Q: The target is a flavin reductase like domain-containing protein from Actinomycetes.

Target sequence: MFTPMQQTPSPIDPLAFRDVISHLITGVSIISTERGGEKFGVTASSVTSLSLDPASILVCLNQRLTIADVISETGVFAVNILGKGHGALATQFSQSHEDKFRGTALTTGDLGNPLLTDALANLECRLIERKDFATHAIFIAQIESASHRDGSPLAYWRSTFGNFAGE

Starting nanobody, numbered sequentially along the chain: QVKLEESGGGLVQAGRSLRLSCAASEHLDSFDAMGWFRQAPGKERESVAVISSIGGRTSYADSVKGRFTISRDNAKKTLYLQMNSLKPEDTAVYYCAAQEDEGLEFLSWGQGTQVTVSS

Co-folded model of the target and the binder:
């Protein structure tokens, strides 16, 4: 007889952890892909550079997101790194259940992914592996192409969008 | 599963006020943020107001700044939207939503409450 898996209490209070980890500043990106003419996109702060050779990254997405399953099916996605002034765009892509791409300037990458032309940088990615853990999926991917423009990044720190200023 | 239930919608004359409530099944500090969104007929759903648990920071759509106030009552597990100086353009279904876990996505949504502003 199988019973539901019992959750072991965390050794740290989750809310205390949330407060502490929010001090880890991140960039903000839009993850995008396309399937059968339909575009998918979501705001993420979880993109990490993994290796230079092969050029690789990872991104963590909640397993409940439709785009997580779509990426598993398509095997490709784009990372659109956001720049200064893109806070409203980040909020736009944080929603579910709407045409997030209406009014957004787009082009199509060589892998077929929607690319946000106003992004600070665009990466086109080919999925190597999806690993599920807890509530999230880790997508490890190799970079097929990348480009950037001049500008400053959109930062995310303590649940607030902000600007980067060098020392 | 997080359960969110909106209330307080209705028909109201332009220039008047209305207060929306969203009852949550969990303590509000469990969420990274909560927000109000709205969808007018034939339009896309848009963000109206968001309040974060860290620092209690708020943000508003330009179209509602100075008229709407988002707030929460942790003891009652309730999120509020105070809507003052209502305009016909504010007519929409209003949704409560929450960011449950690590990430910027609003994954939990209420069923919505209708607000109709007559001229």
């Amino acid at each position: 007889m199988f019973t539901p898996m019992q959750q072991t209490p965390s050794p740290i209070d989750p809310l205390a952890f949330r407060d502490v980890i929010s001090h880890l500043i991140t960039g903000v990106s839009i993850i995008s892909t396309e399937r059968g003419g339909e575009k998918f996109g979501v705001t993420a702060s979880s993109v990490t550079s993994l290796s230079l050779d092969p050029a690789s990254i990872l991104v963590c997405l909640n397993q409940r997101l439709t785009i997580a399953d779509v990426i598993s099916e398509t095997g490709v996605f784009a990372v659109n790194i956001l720049g200064k002034g893109h806070g409203a765009l980040a909020t736009q892509f944080s929603q579910s259940h709407e045409d997030k791409f209406r009014g957004t300037a787009l082009t199509t990458g060589d892998l077929g992914n929607p690319l946000l032309t106003d992004a600070l940088a665009n990466l086109e990615c080919r999925l190597i592996e999806r690993k599920d853990f807890a509530t999230h999926a880790i997508f490890i991917a190799q970079i097929e192409s990348a480009s950037h423009r001049d500008g400053s990044p959109l930062a995310y720190w303590r649940s607030t969008f902000g600007n980067f200023a060098g020392e | 599963q997080v359960k969110l239930e909106e209330s307080g919608g209705g028909l109201v004359q332009a220039g008047r006020s209305l207060r929306l409530s969203c009852a949550a099944s969990e303590h509000l500090d469990s969420f990274d943020a909560m927000g109000w969104f709205r969808q007018a007929p034939g339009k896309e759903r848009e963000s109206v107001a968001v309040i974060s648990s860290i620092g209690g920071r708020t943000s508003y759509a330009d179209s509602v700044k100075g008229r709407f106030t988002i707030s929460r009552d942790n003891a009652k597990k309730t999120l509020y939207l105070q809507m003052n100086s209502l305009k016909p353009e504010d007519t929409a279904v209003y949704y409560c939503a929450a960011q449950e876990d690590e990430g910027l996505e609003f994954l939990s949504w209420g069923q919505g409450t209708q607000v109709t502003v007559s001229s």

A: Every structure and effect on binding here is a model's prediction, with no assay behind it.

Q: The nanobody's F31, in CDR1, hydrogen-bonds through its backbone to the target's R18. What does F31W do?

A: The candidate is predicted to bind worse. W31 keeps that bond, but CDR3's E102 loses its backbone hydrogen bond to target H136. The larger ring may nudge the neighbouring loops.

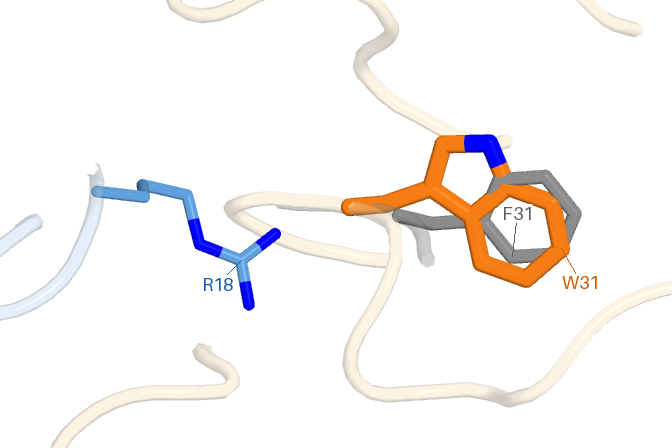
F31W beside target R18, with the old side chain gray, the new one orange and target residues blue. These views use one predicted model apiece and draw its polar contacts as dashes; the text follows the consensus of the predictions, so the two can differ.

Q: In CDR3, E105 rests against the target's V42 and L65. How does E105P fare?

A: It is predicted to destabilize the complex greatly, and no reliable binding pose emerges. Proline restricts the backbone, so it may distort the stretch where the nanobody's F106 pairs with the backbone of target S94.

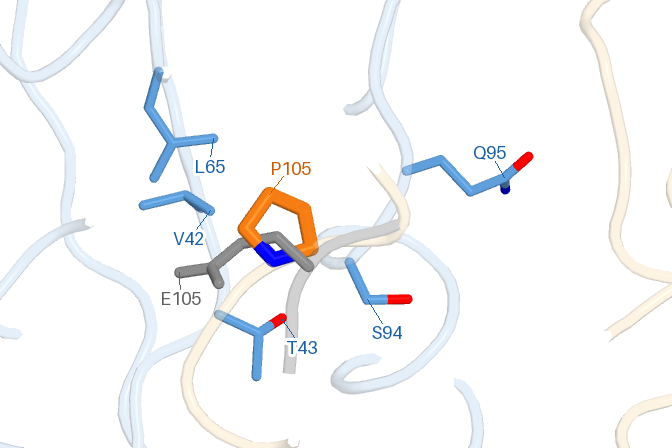
E105P laid onto the earlier design's pose, with target V42, T43, L65, S94 and Q95.

Q: Next door, L104 packs against the target's T43, S45 and Y156. What about L104N?

A: This is expected to hurt badly. The candidate's placement is too uncertain to give contacts. Asparagine is near leucine in size but polar, and probably suits a partly aromatic surface poorly.

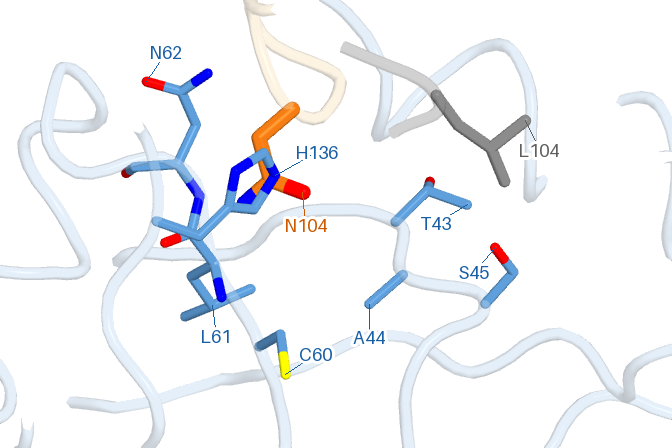
L104N laid onto the earlier design's pose, among target T43, A44, S45, C60, L61, N62 and H136.

Q: CDR3's E100 forms a salt bridge with the target's R64. What follows from E100F?

A: Predicted binding is far worse, with no trustworthy pose. Phenylalanine cannot pair with arginine's charge, and its bulk may add to the cost.

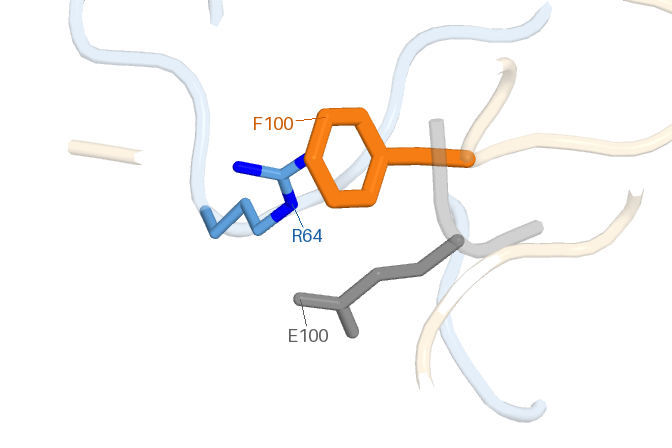
E100F next to target R64.

Q: Back at F31, with its backbone bond to target R18, what does F31L do?

A: It is predicted to bind better and becomes the incumbent. L31 keeps the bond, while in CDR2, S52 gains a hydrogen bond to target S159 and I54 reaches target S22. Since tryptophan goes the other way, a smaller side chain here may let the loops settle more closely.

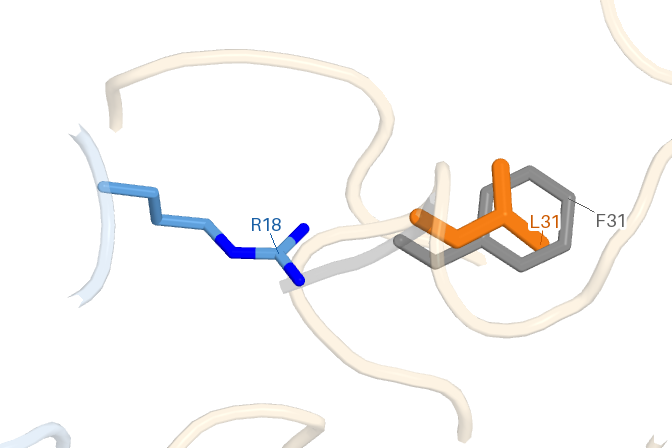
F31L alongside target R18.

Q: CDR1's D32 makes a salt bridge with target R18. How does D32Y compare with the incumbent?

A: The edit is predicted to destabilize the complex severely. Y32 lies against R18, but the salt bridge is gone, as is the bond from the nanobody's S52 to target S159. Packing apparently cannot replace the charge pair.

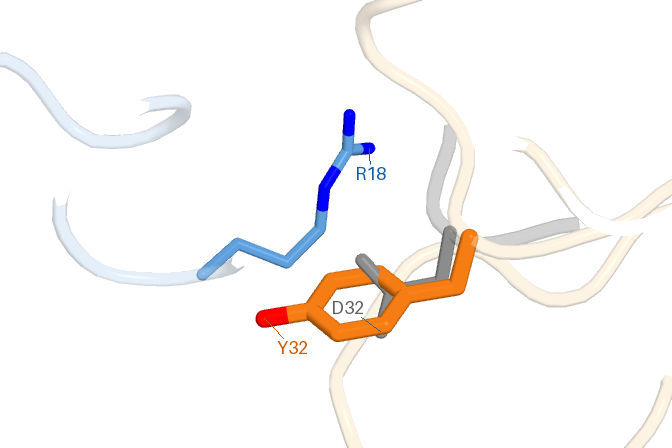
D32Y and target R18.

Q: CDR3's E102 has a backbone hydrogen bond to target H136. What happens with E102Q?

A: It is expected to help, so the incumbent now carries F31L and E102Q. Q102 only grazes target F17 and I21, but the nanobody's F106 and W109 gain packing against target S94 and S96. Removing a charge from this acidic loop may help it settle, though the residue's own contacts do not explain the gain.

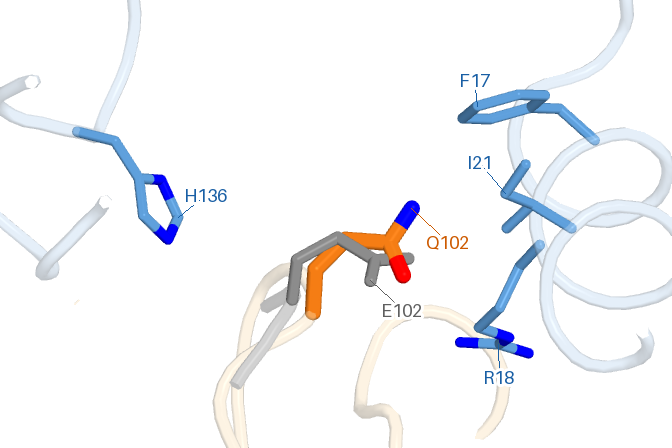
E102Q with target F17, R18, I21 and H136.

Q: In CDR2, R57 lies against target R158 and hydrogen-bonds to its backbone, despite their like charges. What about R57P?

A: The candidate is predicted to bind worse. P57 makes no lasting contact, and the nanobody's S52 and I54 lose their hold on target S159 and S22, respectively. Proline's rigidity may reshape CDR2.

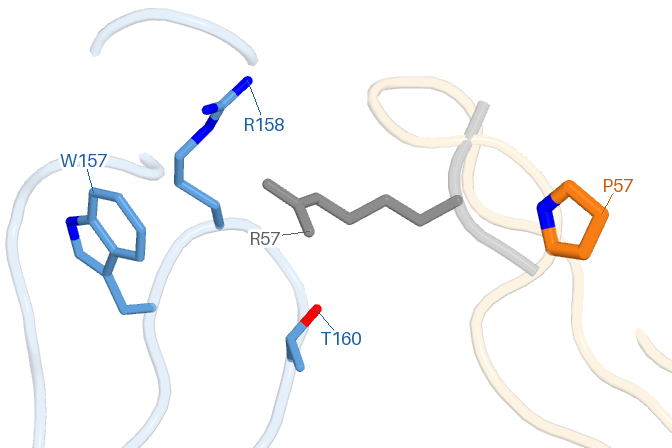
R57P near target W157, R158 and T160.

Q: CDR2's I54 nestles among the target's R18, S22, R158 and S159. What does I54Q bring?

A: A large loss in predicted binding. Q54 merely brushes target R18 and D19, and the nanobody's S52 no longer bonds to S159. A flexible, polar side chain seems unable to fill the gap as isoleucine does.

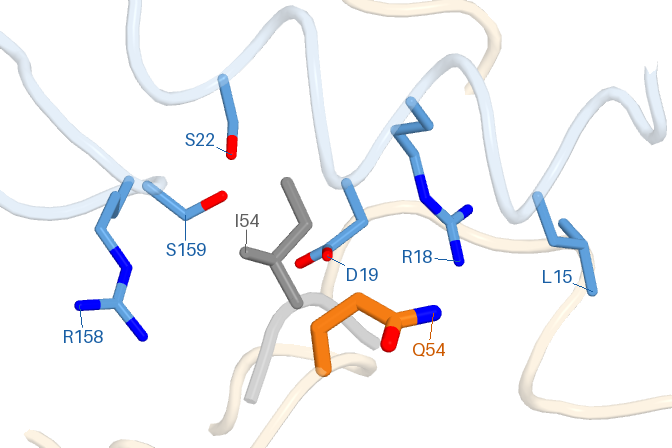
I54Q among target L15, R18, D19, S22, R158 and S159.

Q: The incumbent's L104 sits against target T43, S45, Y156 and F161. How does L104G do?

A: It is expected to hurt greatly. G104 hardly reaches target T43 and S94, and distant contacts shift, including the loss of the salt bridge from framework E44 to target R102. Together with asparagine, this suggests the position needs nonpolar bulk.

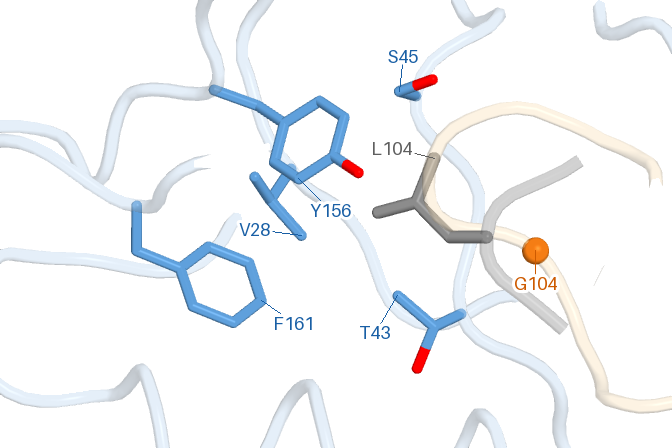
L104G with target V28, T43, S45, Y156 and F161.

Q: Returning to I54, between target R18, S22, R158 and S159, what does I54F do?

A: It is predicted to bind much worse. F54 packs only against R158, and the nanobody's S52 and R57 lose their hydrogen bonds to the target. Being hydrophobic is apparently not enough, and the ring may fit poorly.

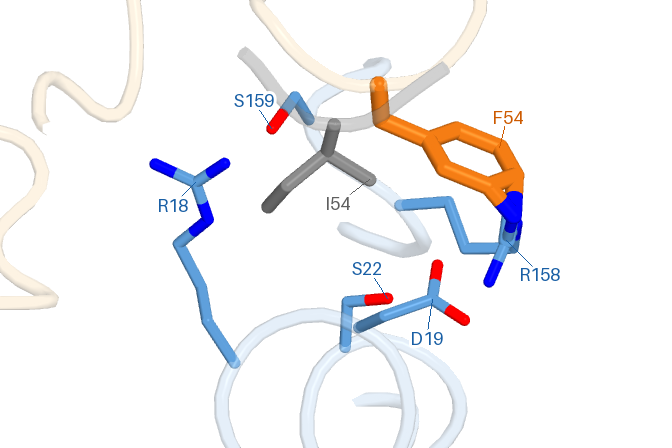
I54F amid target R18, D19, S22, R158 and S159.

Q: CDR3's L107 touches the target's N62, R64 and L65. And L107V?

A: The complex is predicted to be far less stable. V107 keeps R64 and L65 but loses N62, and the neighbouring F106 stops packing against target S94. Valine is probably too short to seat this end of the loop.

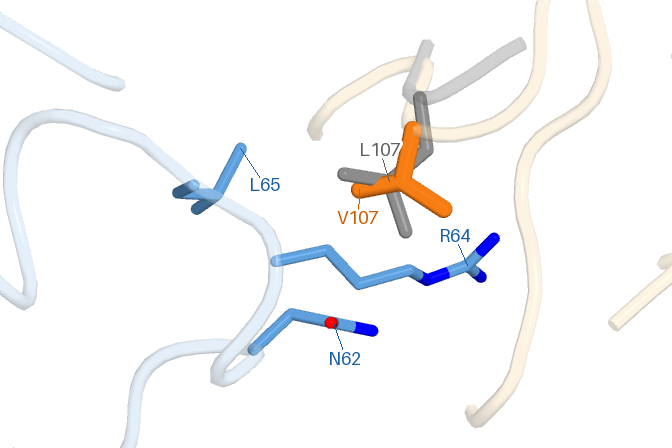
L107V beside target N62, R64 and L65.

Q: What about R57K, at the arginine that packs against target R158 and bonds to its backbone?

A: Predicted binding is about the same, and the incumbent stays. K57 gives up R158 and just skims target T160. Those arginine contacts thus seem dispensable, so proline's cost more likely comes from its backbone constraint or from losing a long, charged side chain.

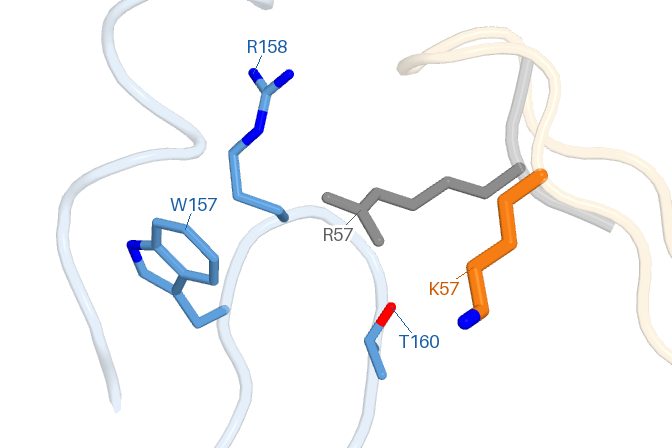
R57K near target W157, R158 and T160.

Q: At L107, against target N62, R64 and L65, what comes of L107W?

A: The edit is expected to hurt severely, leaving no dependable pose. Tryptophan may be too bulky where valine seems too short, which points to a close size requirement.

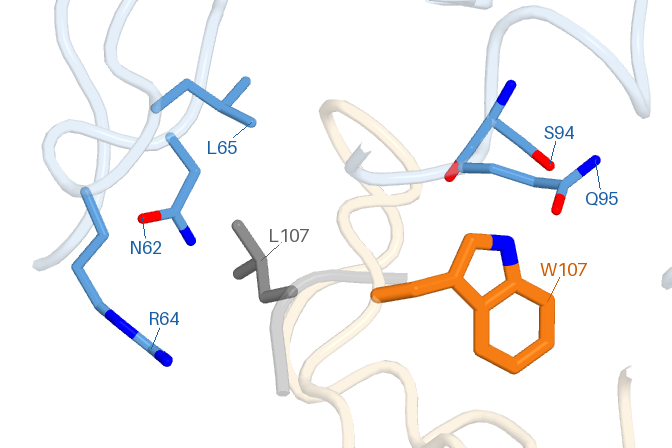
L107W laid onto the earlier design's pose, with target N62, R64, L65, S94 and Q95.

Q: And I54W, at the isoleucine lodged among target R18, S22, R158 and S159?

A: It is predicted to bind far worse. W54 packs against target R18 and D19, away from R158 and S159. As with glutamine and phenylalanine, the nanobody's S52 loses its bond to S159, suggesting that isoleucine's compact shape holds CDR2 in place.

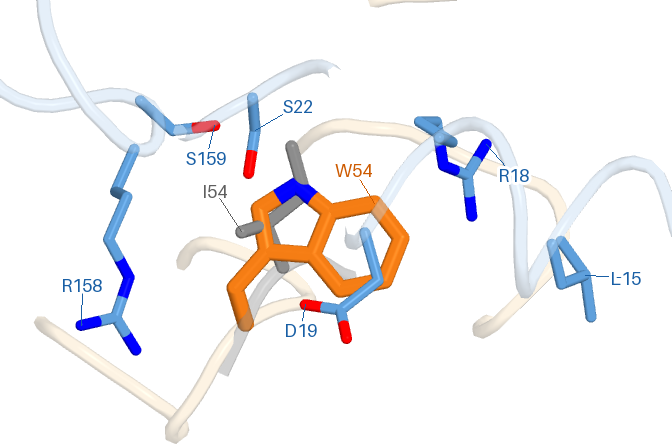
I54W among target L15, R18, D19, S22, R158 and S159.

Q: Which design comes out best overall?

A: The one carrying F31L and E102Q, which is predicted to bind far better than the start and has a confidently modelled interface.

Final sequence: QVKLEESGGGLVQAGRSLRLSCAASEHLDSLDAMGWFRQAPGKERESVAVISSIGGRTSYADSVKGRFTISRDNAKKTLYLQMNSLKPEDTAVYYCAAQEDQGLEFLSWGQGTQVTVSS

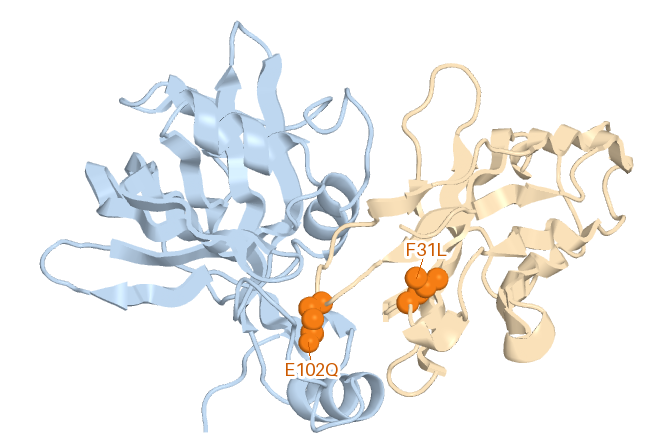
The final complex, with the target pale blue, the nanobody pale orange and the side chains that differ from the start as orange spheres.

Q: What does this target want from a binder?

A: The predictions favor well-fitted aliphatic side chains: I54 between the target's R18 and S22 helix and its R158 and S159 loop, L104 against target T43, S45, Y156 and F161, and L107 against target N62, R64 and L65. They also favor acidic partners for the target's arginines, with D32 facing R18 and E100 facing R64.

The gains come where the nanobody's contact is through its backbone, with the smaller leucine at 31 and neutral glutamine at 102. Position 57 tolerates either arginine or lysine.

The predictions argue against proline at 57 or 105, aromatic rings at 31, 32, 54, 100 or 107, polar replacements at 54 or 104, and shortening the leucines at 104 or 107.